# Pairing strands and covering aromatic rings on a dirigent protein

This site on the dirigent protein from Chenggangzhangella methanolivorans poses two chemical problems at once. Its strands offer backbone groups that need precisely placed hydrogen-bond partners, while the aromatic and methionine side chains beside them present a nonpolar surface. Everything said here about structure and binding comes from computed predictions, not measurements.

Target sequence: MMGAVVNVDGSLDRGTAGASSFLIGGITGNYEIGFDRDVSHCYYSVSISNGPGYFAFTQERFGNPNAVFVGTHRMSGTSTVATNVKFRLIVFCPAS

Starting minibinder, 83 residues: DSLESTAKRLVSMVEANGGKPVLHLHFEMDVDGKTVATALNVKNAKELRKALKKVLKKYGKKLSKAMRSFLELMLKAAEEAEQ

Modelled complex:
Amino acid sequence: MMGAVVNVDGSLDRGTAGASSFLIGGITGNYEIGFDRDVSHCYYSVSISNGPGYFAFTQERFGNPNAVFVGTHRMSGTSTVATNVKFRLIVFCPAS
Amino acid sequence: DSLESTAKRLVSMVEANGGKPVLHLHFEMDVDGKTVATALNVKNAKELRKALKKVLKKYGKKLSKAMRSFLELMLKAAEEAEQ
């Protein structure tokens, strides 16, 4: 089991050995979290604690099977906007 | 981005998984003046539809208008993706 806590600016607060994180191209609310193995077949769990209207989601990181994509957003009126949010990510890789 | 376009994007991401366990979605909602966090871990649009119906049934009118609209738009998009 692997994990990371990622700061609003994309820097890694803490994580399992080999974990890394950054804002993809400096783009607000678009994070890559890398590990030291292929995680493309694993389960991801993201959590945030920012307030009502905030949401986060995970996806496989296109082009990097060792990484997870995390998107972070908030609702704003009748829209959503990407926004930087501190989050926690857990990656669980079941045996084949 | 509009609530509708975001809702459709999230449904497309769920469908793109092809039943693989990689989309996890975490919301913070205002429910009757309190912050409630909920998470959806779903494999396809059918599971997403069922999960969204449960959230809407459980909280109903206690959800803010904007959050209810967002979840209903996502539900509609999931229903369309099943067809």

The binder's first strand pairs with the target through the backbones of His24, His26 and Glu28. Its first helix lies across target Phe55, Phe57, Met75 and Thr78 to Thr80, and its third helix also reaches target Phe55 and Met75. Each mutant is made from, and compared with, the best design so far, called the reference.

## L25V

The substitution L25V is predicted to be tolerated, with no clear change, so the starting design remains the reference. Binder Leu25, on the first strand, rests against target Phe57. The shorter valine still reaches that ring, which suggests that either aliphatic side chain can serve here.

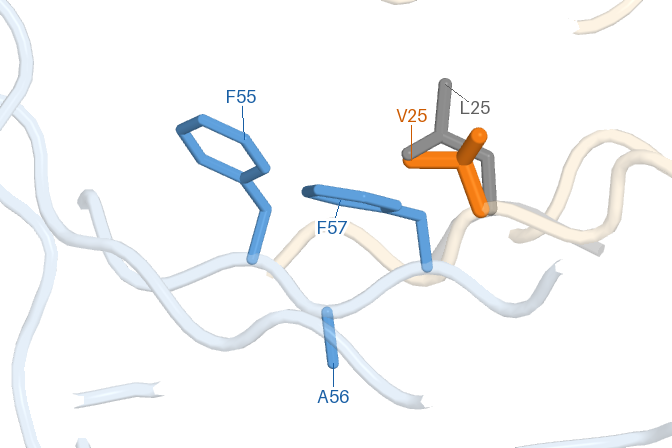
L25V beside target Phe55, Ala56 and Phe57, with the old side chain in gray, the new one in orange and target residues in blue. Only one of the repeated predictions is pictured each time, with dashes for its possible hydrogen bonds; a bond that most other predictions lack is treated as absent in the text.

## L3F and H26Y

The mutant combining L3F and H26Y is superior by the score and becomes the reference. In the binder's first helix, Phe3 keeps leucine's contacts with target Met75, Thr78 and Ser79 and adds Thr80. On the strand, Tyr26 lies along target Val46, Ser47 and Ile48, as histidine does. Elsewhere, binder Lys20 gains a salt bridge to target Glu60, and binder Phe70 reaches target Thr80. The larger side chains may cover the surface more fully, but their contributions cannot be separated.

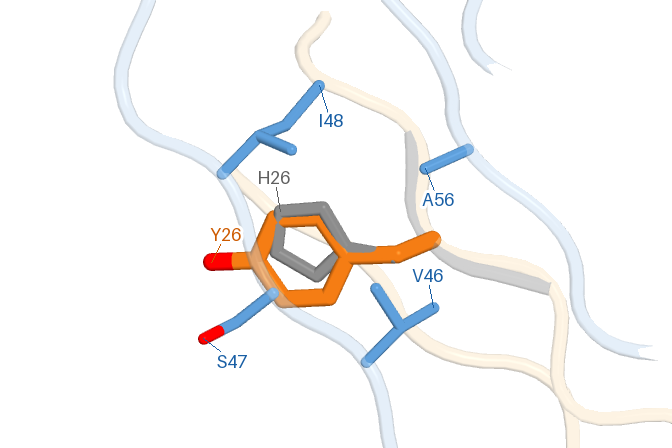
H26Y with target Val46, Ser47, Ile48 and Ala56.

## L25E

L25E is predicted to be severely damaging and is discarded. The binder no longer has a reliable modelled position on the target. Leucine and valine both offer hydrocarbon to target Phe57, so a likely cause is the cost of drawing a carboxylate out of water beside that ring.

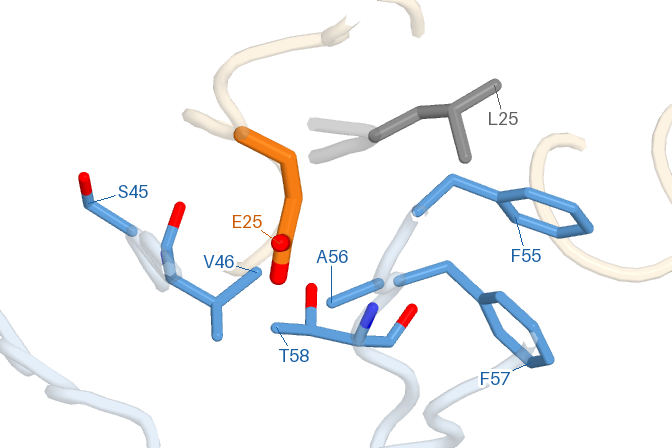
L25E laid onto the reference pose, near target Val46, Phe55, Phe57 and Thr58.

## T6S and F27D

Together, T6S and F27D are expected to hurt greatly, and neither is kept. In the reference, binder Thr6 and Phe27 both touch target Phe55, and Thr6 hydrogen-bonds to target Thr80. The mutant yields no trustworthy complex. Exchanging a ring for a charge beside Phe55 is the more drastic chemistry, although losing threonine's methyl group may also matter.

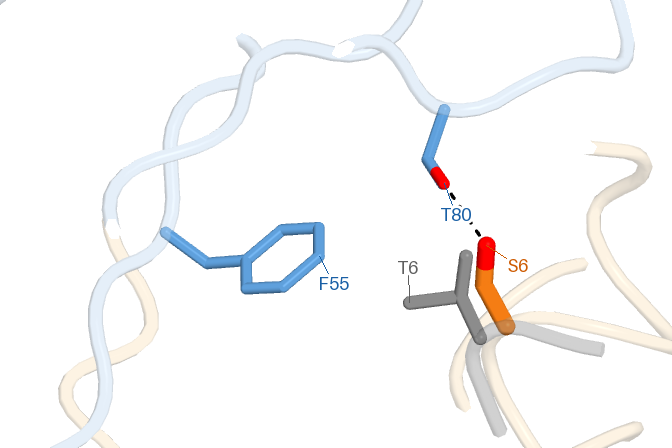
T6S with target Phe55 and Thr80.

## S2I and R9Y

With S2I and R9Y, the design is far inferior by the score, and the reference stands. Binder Ser2 only grazes target Thr78 and Ser79, while binder Arg9 leans on target Phe57. The mutant cannot be placed with confidence, and these earlier contacts do not explain so large a loss.

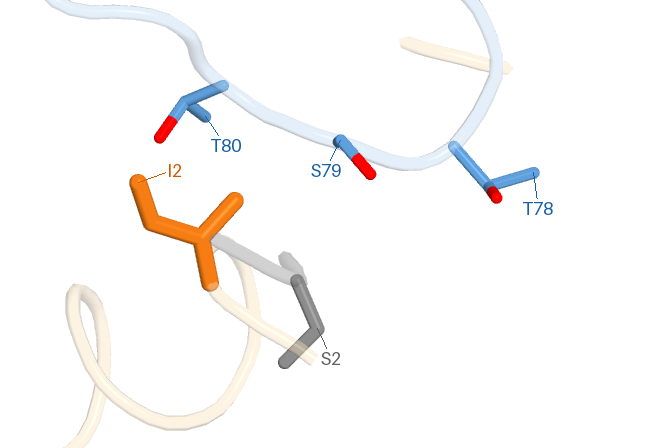
S2I superimposed on the reference pose, beside target Thr78, Ser79 and Thr80.

## T6M

T6M is expected to enhance affinity and is carried forward. Binder Met6 gives up threonine's hydrogen bond to target Thr80, but still touches that residue and Phe55, and now extends to target His73. The reach of a flexible, nonpolar chain appears to be worth more here than the hydrogen bond.

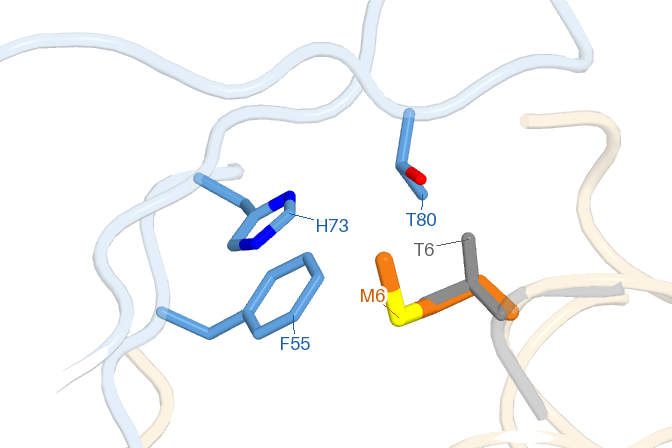
T6M among target Phe55, His73 and Thr80.

## M6E

The M6E mutant is far inferior by the score, so methionine stays. Binder Glu6 restores a hydrogen bond to target Thr80, but loses target His73 and brings a charge close to target Phe55. The bond probably cannot repay the cost of partly burying that charge.

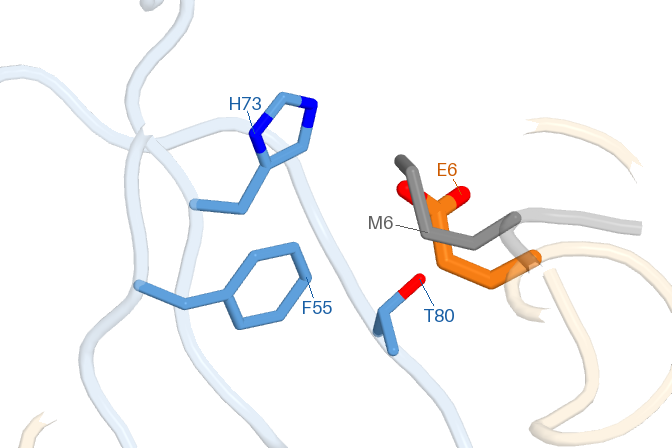
M6E with target Phe55, His73 and Thr80.

## H24T and Y26S

Pairing H24T with Y26S is expected to reduce affinity, and the reference is unchanged. Binder Thr24 hydrogen-bonds to the backbone of target Tyr44 instead of Val46 and touches less of the target than histidine does. Binder Ser26 keeps target Val46 but loses Ser47 and Ile48. Backbone pairing survives at both positions, which points to the side chains without singling out either.

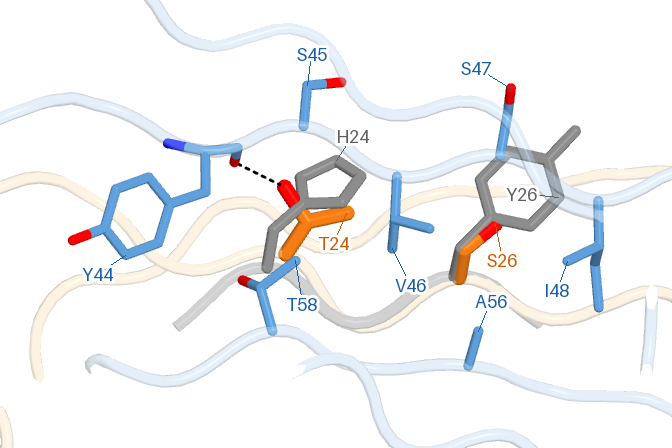
H24T and Y26S along target Tyr44 to Ile48, with Ala56 and Thr58.

## F3M and F27W

F3M with F27W is predicted to be strongly damaging and is set aside. Binder Met3 loses phenylalanine's contacts with target Met75 and Thr80, while binder Trp27 stays on target Phe55 without finding another partner. A new hydrogen bond from binder Tyr26 to the backbone of target Ile48 does not compensate. Poorer coverage at position 3, crowding at 27, or both could be responsible.

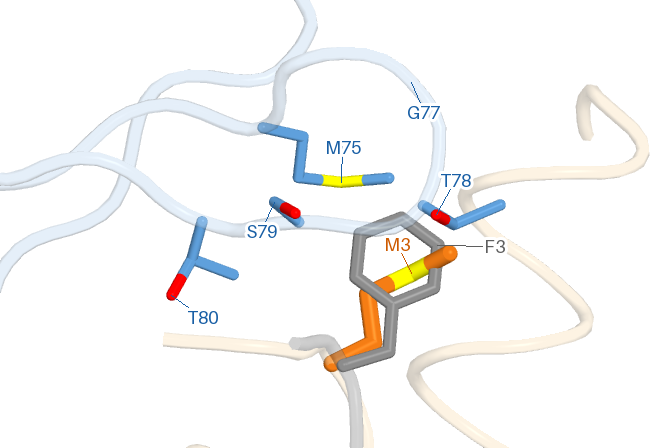
F3M near target Met75 and Gly77 to Thr80.

## H24N and E28P

The mutant carrying H24N and E28P is expected to have sharply reduced affinity and is not kept. Binder Asn24 preserves much of histidine's bonding. Binder Pro28, however, loses glutamate's side-chain hydrogen bonds to the backbone of target Asn50 and Gly51, along with its backbone pairing to Gly53 and Tyr54. Proline has neither an amide hydrogen nor a polar side chain, making it the likelier cause, though it is not tested alone.

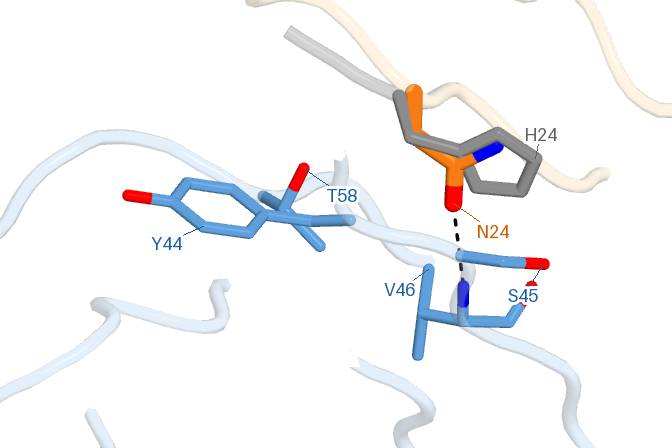
H24N with target Tyr44, Ser45, Val46 and Thr58.

## Y26S

On its own, Y26S is expected to hurt, and tyrosine is retained. Binder Ser26 again pairs with the backbone of target Ala56 but falls short of Ser47 and Ile48. The ring's coverage of these residues therefore seems valuable, and its removal could account for the earlier result with H24T.

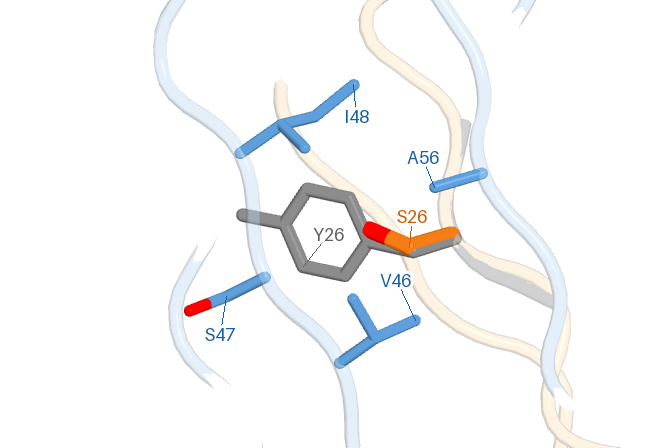
Y26S beside target Val46, Ser47, Ile48 and Ala56.

## D1Q

D1Q is predicted to be neutral, and the reference keeps its aspartate. At the binder's amino terminus, both residues form the same backbone hydrogen bond with target Thr80. That bond does not involve the side chain, which may be why removing the charge makes little difference.

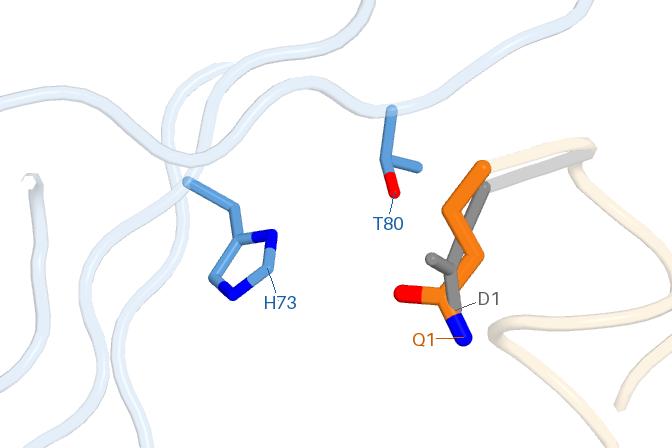
D1Q near target His73 and Thr80.

## H24S

H24S is predicted to be advantageous and joins the reference. Binder Ser24 touches less of the target than histidine, yet keeps the hydrogen bonds to target Val46 and Thr58. Nearby, binder Val22 gains backbone pairing with target Cys42 and Tyr44, and binder Pro21 meets target Glu60, which loses its salt bridge to binder Lys20.

A very small side chain may let this end of the strand settle closer. Threonine and asparagine appear here only alongside other substitutions, so they do not test that idea cleanly.

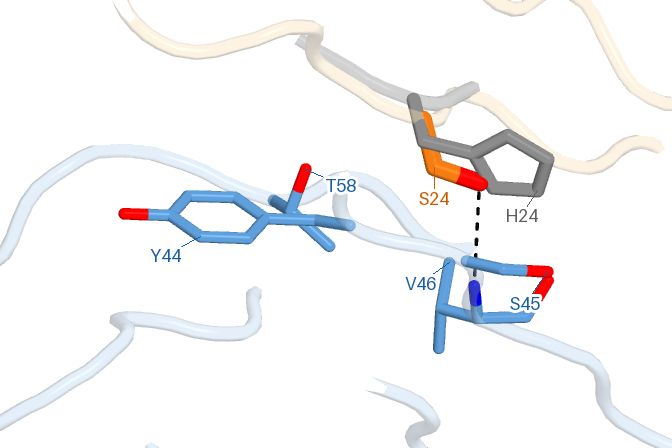
H24S with target Tyr44, Ser45, Val46 and Thr58.

## L10V

L10V is expected to reduce affinity, so leucine remains. From the first helix, binder Leu10 rests on target Phe57, whereas Val10 makes no consistent contact with the target. Binder Pro21 also loses target His41. Valine is probably too short to reach the ring from here, and its branching is generally less suited to a helix.

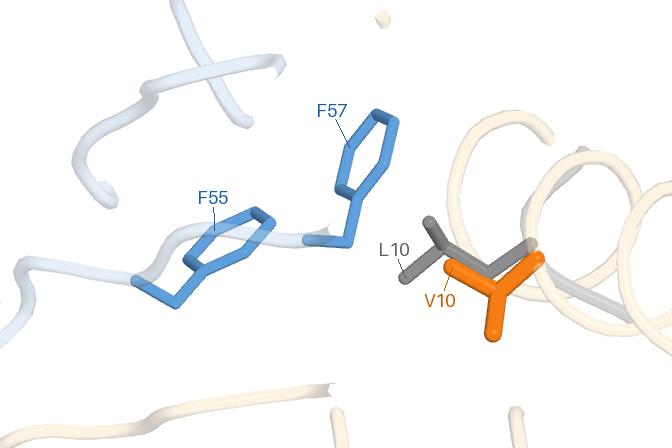
L10V near target Phe55 and Phe57.

## V22L

The V22L mutant is inferior by the score and is dropped. At the start of the first strand, binder Val22 sits against target Tyr43 and pairs with the backbones of Cys42 and Tyr44. Leu22 only brushes these residues, and binder Pro21 trades target Ser40, Tyr44 and Glu60 for Tyr43. The longer side chain may fit poorly against the tyrosine and displace this segment.

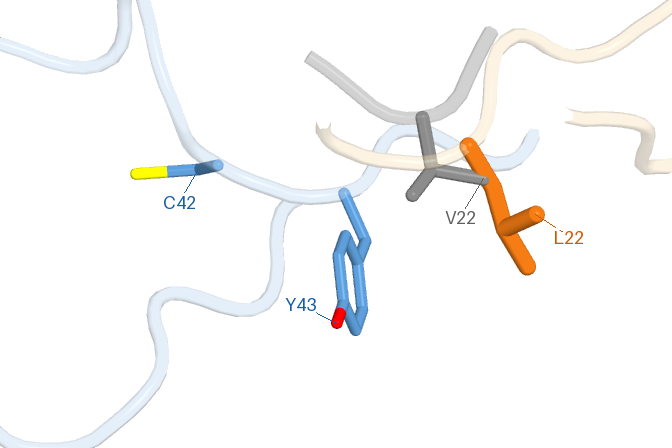
V22L beside target Cys42 and Tyr43.

## M6F

M6F is expected to hurt, and the reference keeps methionine. Binder Phe6 retains target Phe55, His73 and Thr80 and even adds Phe57. Farther away, however, binder Pro21 loses target Ser40 and His41, and binder Val22 loses its backbone bond to target Cys42. The local contacts do not explain the result, but a rigid ring may shift the binder where a flexible chain adapts.

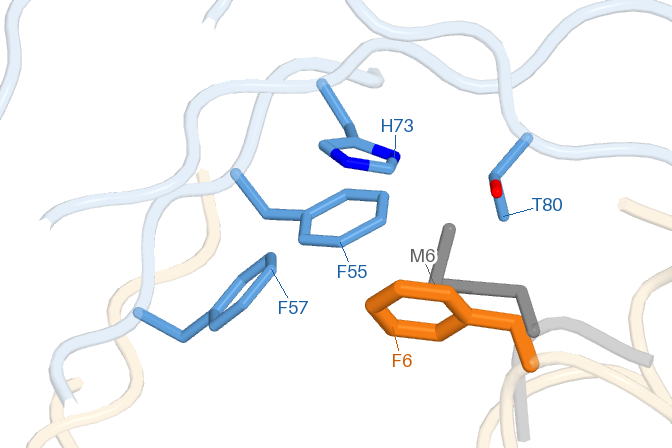
M6F among target Phe55, Phe57, His73 and Thr80.

## F3W and L10V

Combining F3W with L10V is predicted to be highly damaging, and neither is adopted. Binder Trp3 gains target Gly77 and a hydrogen bond to the backbone of Ser79, but loses Thr80. Binder Val10 again misses target Phe57, and binder Val22 no longer pairs with target Cys42 and Tyr44. The loss exceeds that of L10V alone, suggesting that tryptophan's bulk adds a cost, at least in this combination.

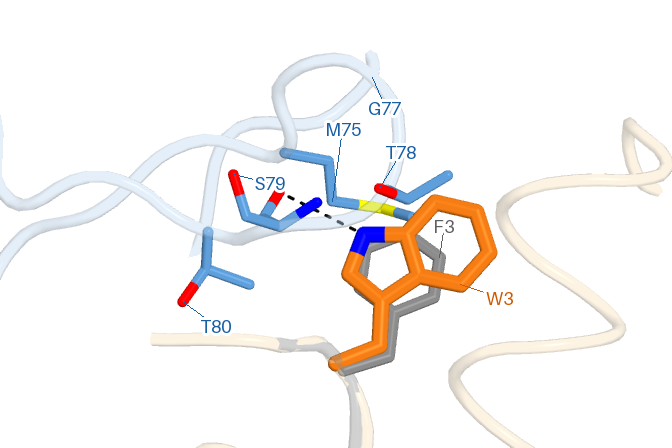
F3W near target Met75 and Gly77 to Thr80.

## V22P

V22P is expected to leave affinity about the same, and the reference stands. Binder Pro22 lacks valine's backbone bonds to target Cys42 and Tyr44 but stays against Tyr43, while binder Lys20 regains its salt bridge to target Glu60. Taken with V22L, this suggests that a compact fit against the tyrosine matters more than those bonds, though the salt bridge may also compensate.

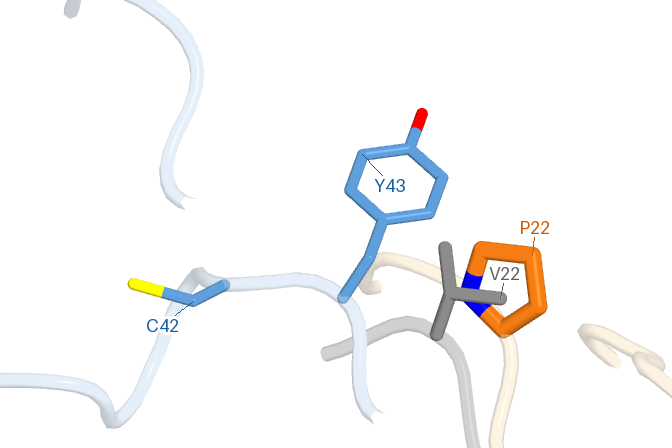
V22P beside target Cys42 and Tyr43.

## The design with L3F, T6M, H24S and H26Y

The best design carries L3F, T6M, H24S and H26Y. It is far superior to the starting design by the score, and its interface is predicted with confidence.

Final sequence: DSFESMAKRLVSMVEANGGKPVLSLYFEMDVDGKTVATALNVKNAKELRKALKKVLKKYGKKLSKAMRSFLELMLKAAEEAEQ

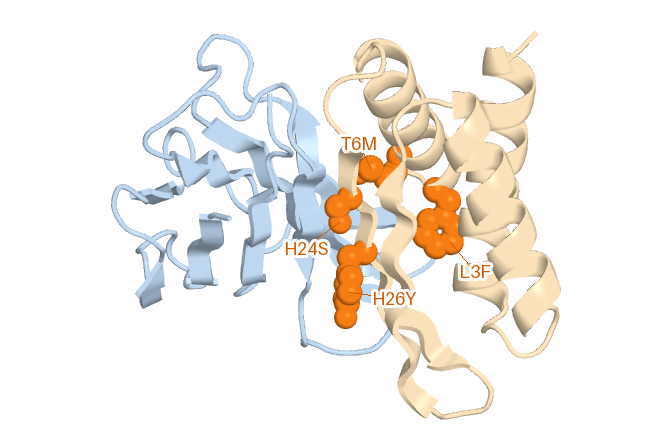
The whole final complex, with the target in pale blue, the binder in pale orange and the side chains from L3F, T6M, H24S and H26Y as orange spheres.

## What this target wants from a binder

The predictions favor a binder strand that pairs with the target backbone through positions 24, 26 and 28. They prefer a small serine at 24, a ring at 26 to cover target Val46 to Ile48, and probably glutamate at 28 to bond with the loop at target Asn50 and Gly51. At binder position 22, compact valine or proline suits target Tyr43 better than leucine does.

On the nonpolar surface, they favor binder Phe3 against target Met75 and Thr78 to Thr80, and a flexible binder Met6 across target Phe55, His73 and Thr80. Leucine at binder position 10 and leucine or valine at 25 face target Phe57, while binder Phe27 covers target Phe55. The evidence for binder positions 3, 27 and 28 comes only from paired substitutions.

The predictions argue most strongly against carboxylates beside the target's two phenylalanines. They also disfavor shortening binder positions 10 and 26, placing phenylalanine at 6 and, less certainly, using tryptophan at 3 or 27 or proline at 28.